# Substitutions in a Nanobody Against a DUF4412 Protein

The target is a DUF4412 domain-containing protein from Planctomycetia.

Target sequence, numbered sequentially: MPLKAPTLLLLLASPVCAAGSYKEAPQEVELTINGEKHLLMEGQASRIEVNGRAVSARVVRRPASTLKVDRFTFTYPSSFSLLKSQDGGDSSASWMLKGKKCQLTIHRKDKSTTLEFLTEHMSEFYKGISDVKRVREKSVSLTCGSRTVKGVRFLMDTKREGTNYQDYFQLPVKSERYNYFLVVHAKPGDTEADQAKDMLASTLQ

Starting nanobody, also numbered sequentially rather than by an antibody scheme: DVQLQESGGGLVQAGGSLRLSCAASGSKIENFSVGWWRQAPGKEREFVARIYILGYKKLADSVKGRFTISIDSAENTLALQMNRLKPEDTAVYYCFAYSYKEYWGQGTQVTVSS

Modelled complex:
């Protein structure tokens, strides 16, 4: 059975193990509706009155999870599933964070691998996918603390799924043996992807 | 530099299977985009399958569902598993590696009889 083209874009080699997540203790949350304040306990259904009517409300905070990549630790939303893969032996590995409509993957490669080498043939690769009508290459950036990391965006117009992007960044981490790269697949305007990028980048200090 | 040595070719009946191997030496195969091309007598070399540096795989339409490409990093080898072979798969199969220039193996003959 053939796979759909967008599924092929998201698939990477080798199976991975999922990591567990942790939950923080519930906290009291203040909700304002129509100028009225309501106190709710995070994660619990509460009865509140809105315009004279009783309604059931629940507030949930999505906790953060941590991912260790060699000696580095990243923070990501707990709603993402973690898939880890080792391809290319001990020198190459990947850690995939899969969200509802997006995917962020950290790739470890030998120190000789540059962002330019990773990306120089990717436009032609994406153009070769049958569902893809057009590929445009653009500059993008990721803010990591006080540093701005430049990257490459491939913007893909598809026949069946609208416009998607693939962003490529070299992560600004120090290692004598390896370079680390972040690849993000999402639709433009995907807030889940934007939040995950920001959370991951905020821990690269 | 990398040197590439193919093996596993031979004669097989239609519907059969073969596994080609490409041993890399001089450099780790994981530092290259690697693949397989083939050339039938009197024809131009044509793409069969490729693994890009980040592990993305692409196969030619004519071999999708029948061929599988993989890397064994511990053995520093590239493999092509060919199933349900057809006479039109008859060709010399070349291992290919790329980083900043092209590297090619010497080729291995695959012959599929009807």
């Amino acid at each position: 059975m053939p796979l759909k083209a967008p599924t092929l874009l998201l698939l990477l080699a080798s199976p991975v193990c999922a990591a567990g997540s942790y939950k923080e203790a519930p906290q009291e949350v203040e909700l304002t509706i129509n100028g009225e304040k309501h106190l709710l306990m995070e994660g619990q259904a509460s009865r509140i009155e809105v315009n004279g009517r009783a309604v059931s409300a629940r507030v949930v905070r999505r906790p953060a999870s941590t991912l260790k990549v060699d000696r580095f630790t990243f923070t990501y939303p707990s709603s993402f599933s973690l898939l880890k893969s080792q391809d290319g032996g001990d020198s190459s590995a990947s850690w995939m964070l899969k969200g509802k409509k997006c995917q962020l993957t950290i790739h470890r490669k030998d120190k000789s691998t540059t962002l330019e080498f990773l990306t120089e043939h990717m436009s032609e690769f994406y153009k070769g996918i049958s569902d893809v009508k057009r590929v445009r290459e653009k500059s993008v950036s990721l803010t990591c603390g006080s540093r701005t990391v430049k990257g490459v965006r491939f913007l893909m117009d598809t026949k069946r799924e609208g416009t998607n992007y693939q962003d490529y960044f070299q992560l600004p981490v120090k290692s004598e043996r390896y370079n680390y790269f972040l690849v993000v697949h999402a639709k433009p305007g995907d807030t889940e992807a934007d939040q995950a990028k920001d959370m991951l980048a905020s821990t690269l200090q | 530099d990398v040197q590439l040595q193919e093996s596993g070719g031979g004669l097989v009946q239609a519907g059969g299977s073969l596994r080609l191997s490409c041993a890399a030496s001089g450099s780790k195969i994981e530092n290259f985009s690697v693949g397989w091309w083939r050339q039938a007598p009197g024809k131009e070399r044509e793409f069969v399958a490729r693994i890009y540096i980040l592990g993305y795989k692409k196969l030619a339409d004519s071999v999708k569902g029948r061929f599988t490409i993989s890397i064994d990093s511990a053995e520093n080898t590239l493999a092509l598993q060919m199933n349900r072979l057809k006479p039109e798969d008859t060709a010399v199969y070349y291992c290919f590696a790329y980083s900043y220039k092209e590297y090619w193996g010497q080729g291995t003959q695959v012959t599929v009889s009807s």

All structures and outcomes here are computed predictions, not measurements, and real binding may differ.

## Candidate 1

Does S99Q in CDR3 bring about stronger binding than the starting design?

Result: Yes, stronger binding is predicted. The binder's Ser99 only packs against target Phe117, while the longer glutamine keeps that contact and hydrogen-bonds to target Ser112. Further hydrogen bonds form from binder Glu30, Arg50 and Tyr100, so the benefit may be shared among them. This candidate becomes the baseline, the best design so far.

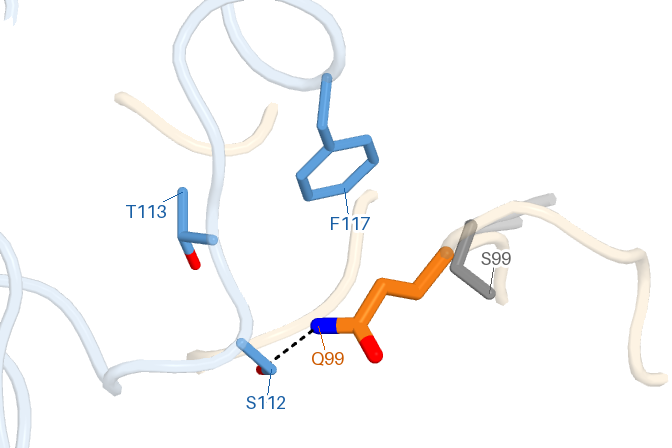
S99Q beside target Ser112, Thr113 and Phe117, with the old side chain gray, the new one orange and target residues blue. Only one of the repeated predictions is pictured each time, with dashes for its possible hydrogen bonds; the description keeps to bonds found in a majority of the models.

## Candidate 2

Is Y98L in CDR3 a good idea or a bad idea for binding?

Result: A bad idea, as predicted binding drops. The binder's Tyr98 lies against Phe117, Glu120 and His121 on a target helix and hydrogen-bonds to Glu120. Leucine, shorter and without a hydroxyl, retains only His121. Binder Arg50 gains a salt bridge to target Glu124, but other contacts disappear. Tyr98 stays.

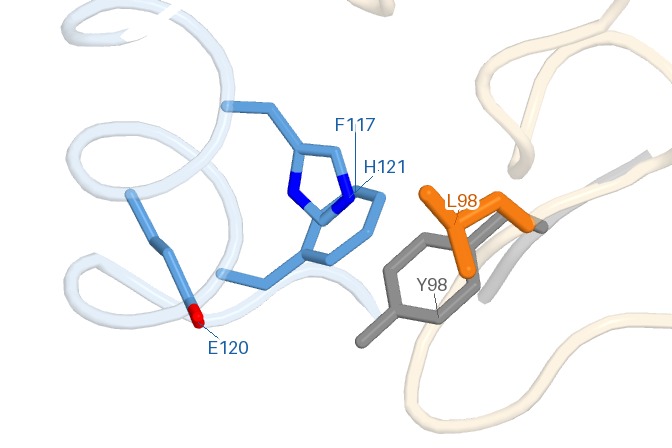
Y98L with target Phe117, Glu120 and His121.

## Candidate 3

What does L54M in CDR2 do to the interaction with the target?

Result: Nothing notable; the modelled interaction holds. Leucine and methionine both nestle against target His107, Leu118 and Tyr168, as suits similarly sized hydrophobic side chains. A few contacts elsewhere lapse without evident cost. The baseline keeps Leu54.

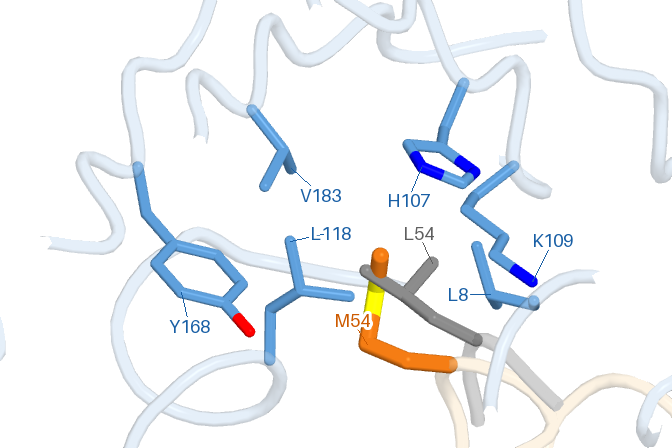
L54M among target His107, Leu118, Tyr168 and neighboring residues.

## Candidate 4

Would S33E in CDR1 make the binder better?

Result: Probably, yes, going by the prediction. The binder's Ser33 only grazes target Phe117. Glutamate reaches far enough to pack against Phe117 and His121, and it hydrogen-bonds to His121 as binder Arg50 gives up its own bond there. Extra reach with a polar tip seems to suit this spot. Glu33 joins the baseline.

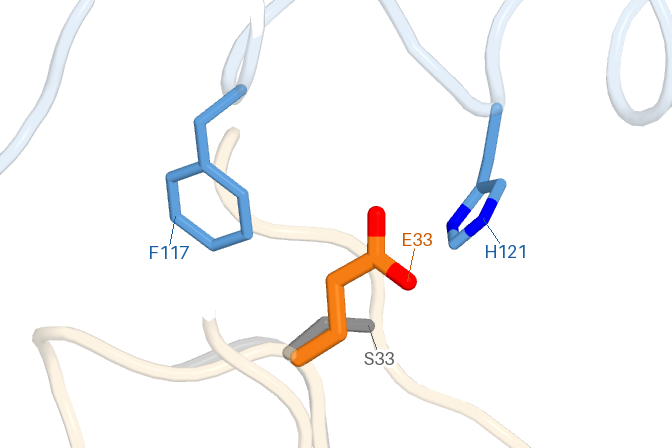
S33E with target Phe117 and His121.

## Candidate 5

With Glu33 in place, what verdict describes the predicted binding consequence of L54M?

Result: Improvement. Methionine keeps leucine's contacts with target His107, Leu118 and Tyr168 and now also reaches target Met122, although binder Ser73 leaves target Gly88. The same substitution is neutral in Candidate 3, so the flexible chain's advantage apparently depends on the surrounding design. Met54 is carried forward.

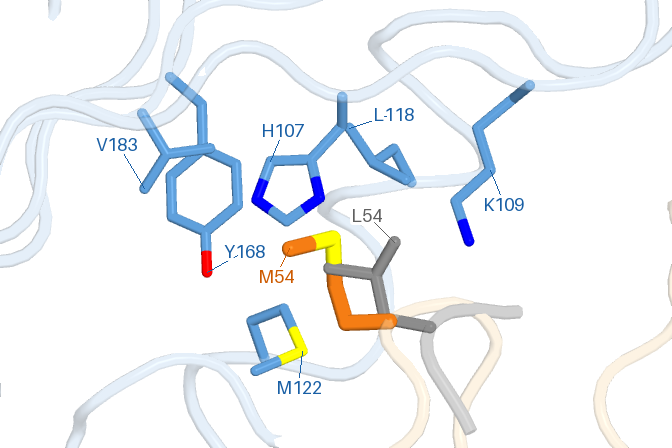
L54M among target His107, Leu118, Met122, Tyr168 and neighboring residues.

## Candidate 6

Does Y56S in CDR2 give stronger binding than the baseline?

Result: No, binding is expected to weaken. The binder's Tyr56 covers target Met122 and Phe125, whereas the small serine touches only Phe125. Binder Met54 also loses Met122, and although binder Tyr52 picks it up, this hydrophobic patch seems to need the larger ring. Tyr56 stays.

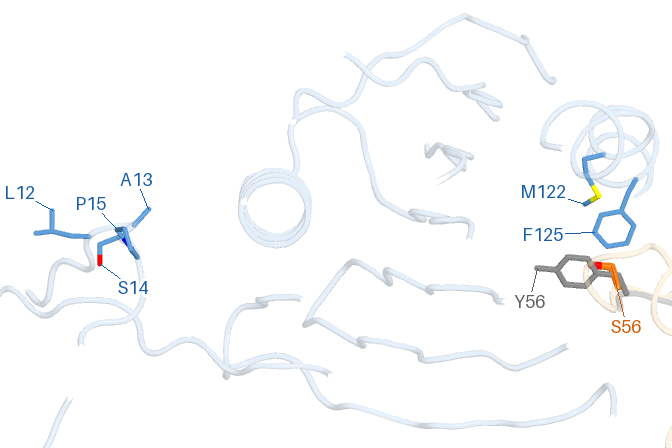
Y56S with target Met122, Phe125 and the stretch from Leu12 to Pro15.

## Candidate 7

How about E30F in CDR1: good or bad for binding?

Result: Bad; predicted affinity falls. The binder's Glu30 hydrogen-bonds to a target loop, through the backbone of Asp90 and Ser91 and the Ser91 side chain. Phenylalanine rests against target Ser91 and Ser92 but cannot make those bonds, probably a poor trade on so polar a surface. Glu30 stays.

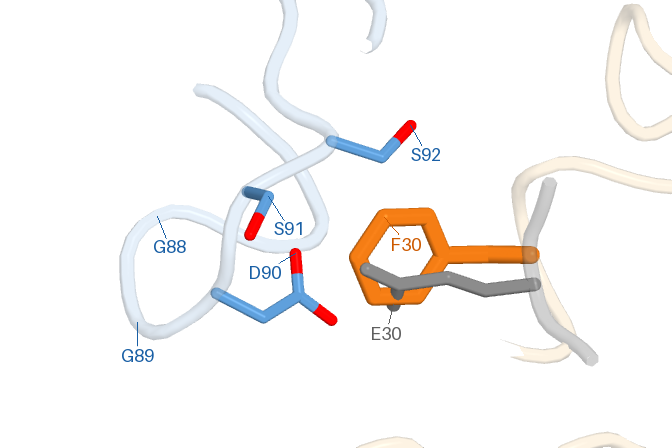
E30F beside target residues Gly88 to Ser92.

## Candidate 8

What does F32K in CDR1 do to the interaction?

Result: Little; predicted binding is about the same. Phenylalanine and lysine alike only brush target Phe117, so there is likely little direct contact to lose. Binder Gln99 adds a hydrogen bond to the backbone of target Ser112 without clear benefit. The baseline keeps Phe32.

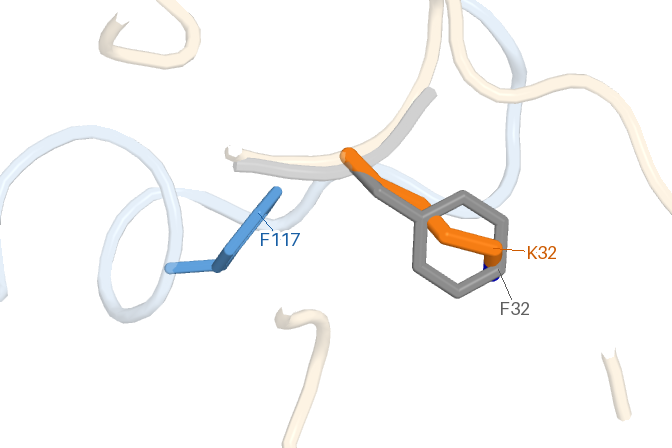
F32K near target Phe117.

## Candidate 9

Would I53L in CDR2 together with Q99S in CDR3 improve the binder?

Result: Probably not; it looks far worse in the model. Like isoleucine, binder Leu53 packs against target Phe117 and Leu118 and bonds through its backbone to target Lys109. Binder Ser99 still touches Phe117 but loses the bond to target Ser112, and binder Met54 slips off target Met122. Undoing the substitution from Candidate 1 plausibly contributes, but I53L is not tested alone, so the blame cannot be divided. Neither is kept.

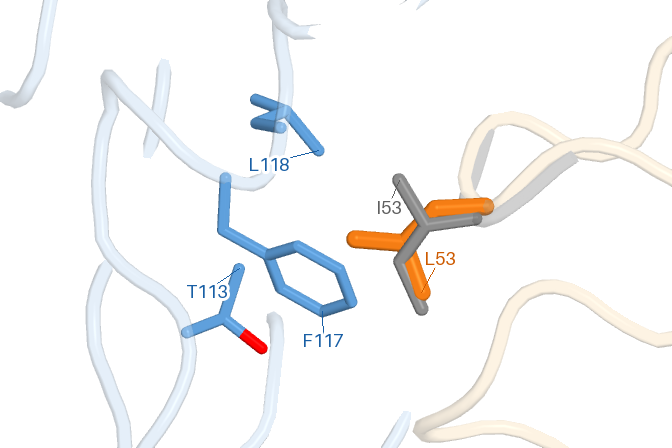
I53L with target Thr113, Phe117 and Leu118.

## Candidate 10

In a word or two, what is the predicted binding consequence of Y52P with K57V, both in CDR2?

Result: Steep decline. The model cannot place this variant reliably on the target, so its contacts are unknown. In the baseline, binder Tyr52 packs against target His121 and Phe125, while binder Lys57 hardly meets Phe125. Proline removes an aromatic ring and may distort the loop, though valine could also contribute. Both are discarded.

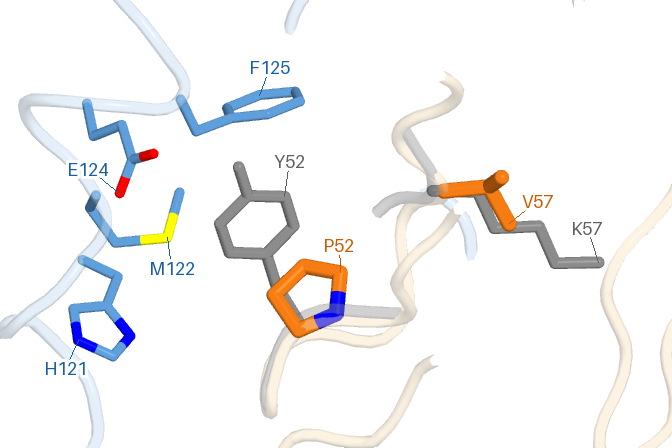
Y52P and K57V laid onto the baseline's pose, with target His121, Met122, Glu124 and Phe125.

## Candidate 11

Do Y100E and E102K, both in CDR3, together bring about stronger binding?

Result: Yes, the model predicts stronger binding. Binder Tyr100 hydrogen-bonds to target Thr114 and packs against target Phe117, yet its replacement makes no lasting contact, and neither does either residue at position 102. The contacts do not explain the gain, and neither substitution can be credited alone. Both enter the baseline.

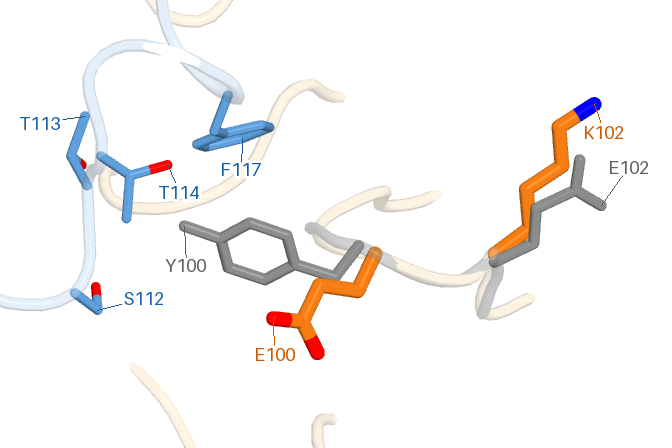
Y100E and E102K with target Ser112, Thr113, Thr114 and Phe117.

## Candidate 12

Is Y56R in CDR2 a good or a bad idea?

Result: A bad one, with lower predicted affinity. Arginine keeps tyrosine's contact with target Phe125 but loses target Met122, which binder Tyr52 again picks up. Since both small serine and long, charged arginine fall short, the patch probably prefers a broad, largely nonpolar ring. Tyr56 stays.

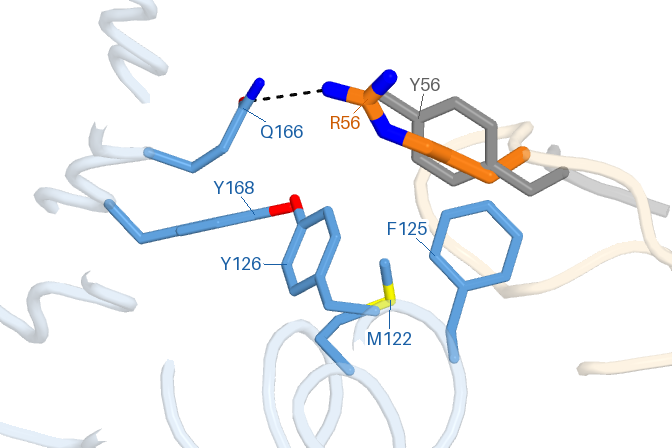
Y56R with target Met122, Phe125, Tyr126, Gln166 and Tyr168.

## Candidate 13

What does F32E in CDR1 do to the interaction?

Result: It greatly loosens the predicted interaction. The faint contact with target Phe117 vanishes and binder Met54 loses target Met122, while binder Gln99 gains a bond to the backbone of target Ser112. These small shifts hardly explain so large a drop. Lysine is tolerated here on an earlier baseline, so negative charge may be the problem, perhaps next to the binder's own Glu30 and Glu33. Phe32 stays.

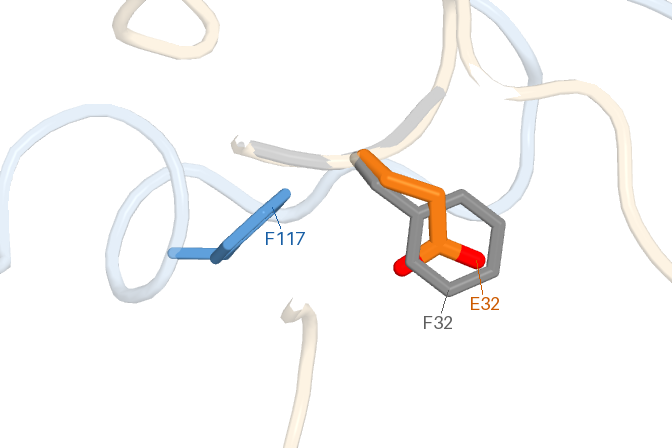
F32E near target Phe117.

## Candidate 14

Would Q99L in CDR3 make a better binder?

Result: Probably not; the prediction is much worse. Leucine still packs against target Phe117 but has no amide to bond with target Ser112. Serine also lacks that bond and also trails glutamine, which suggests that this position needs both length and a polar end. Gln99 stays.

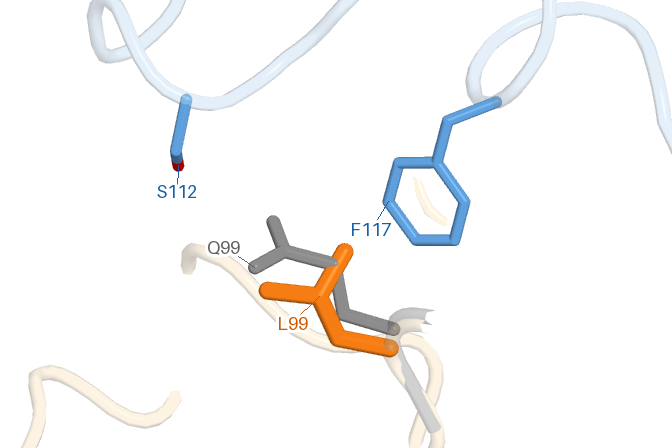
Q99L with target Ser112 and Phe117.

## Candidate 15

How would you sum up the predicted binding consequence of Y98V in CDR3?

Result: A large decline. Valine scarcely reaches target Phe117 and loses tyrosine's contacts with target Glu120 and His121. Salt bridges from binder Lys28 to target Asp90 and from binder Arg50 to target Glu124 also go, as does the contact of binder Met54 with target Met122. A new bond from binder Asn31 to target Asp110 does not compensate. As with leucine, an aliphatic chain seems unable to replace the ring and hydroxyl. Tyr98 stays.

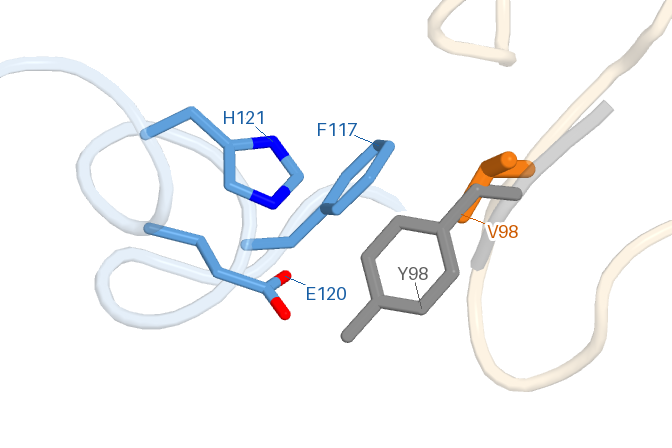
Y98V with target Phe117, Glu120 and His121.

## Candidate 16

Does N31Y in CDR1 strengthen binding over the baseline?

Result: No, predicted binding weakens. Tyrosine keeps asparagine's packing against target Asp110 and even adds a hydrogen bond to it, while binder Glu30 loses touch with target Gly89. The bulky ring may disturb its neighbor, but the contacts leave the cause unclear. Asn31 stays.

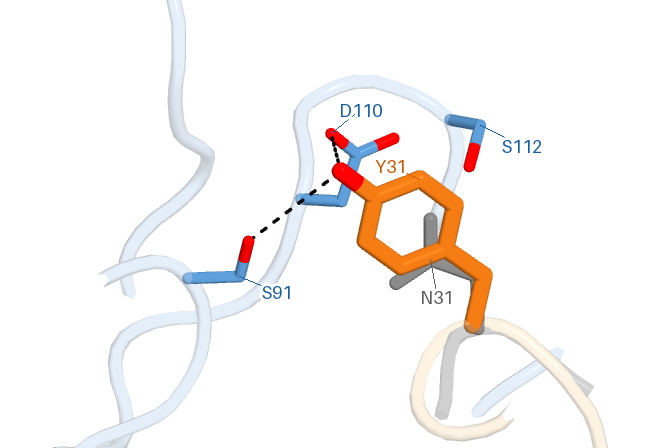
N31Y with target Ser91, Asp110 and Ser112.

## What this target wants from a binder

The best design is Candidate 11, which carries S33E, L54M, S99Q, Y100E and E102K. It is predicted to bind far better than the start, with a confidently modelled interface.

Final sequence: DVQLQESGGGLVQAGGSLRLSCAASGSKIENFEVGWWRQAPGKEREFVARIYIMGYKKLADSVKGRFTISIDSAENTLALQMNRLKPEDTAVYYCFAYQEKKYWGQGTQVTVSS

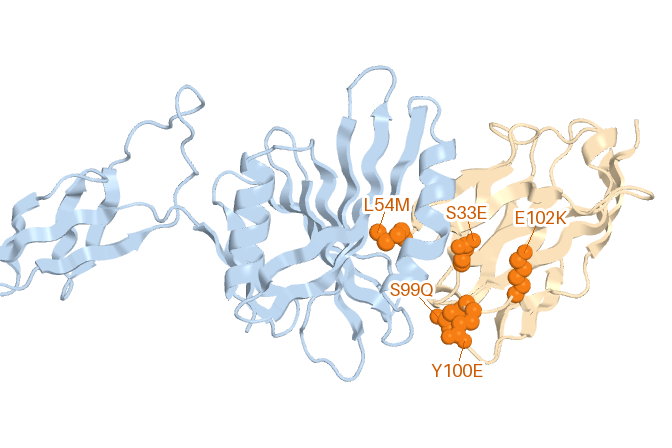
The final complex, with the target pale blue, the binder pale orange and side chains that differ from the start as orange spheres.

The predictions favor broad hydrophobic coverage of the target's helical surface from Phe117 to Phe125. The binder supplies it through aromatic rings at Tyr52, Tyr56 and Tyr98, with Ile53 against Phe117 and Leu118 and flexible Met54 reaching His107, Leu118, Met122 and Tyr168.

Around that core, they favor polar side chains long enough to meet a partner: binder Gln99 with target Ser112, Glu33 with His121, and Glu30 with the loop at Asp90 and Ser91. The hydroxyl of binder Tyr98 suits target Glu120, and binder Lys28 and Arg50 add salt bridges to target Asp90 and Glu124.

The predictions disfavor smaller aliphatic residues at binder position 98, serine or arginine at 56, nonpolar replacements at 30 or 99, tyrosine at 31 and glutamate at 32. The pairs I53L with Q99S and Y52P with K57V are also best avoided.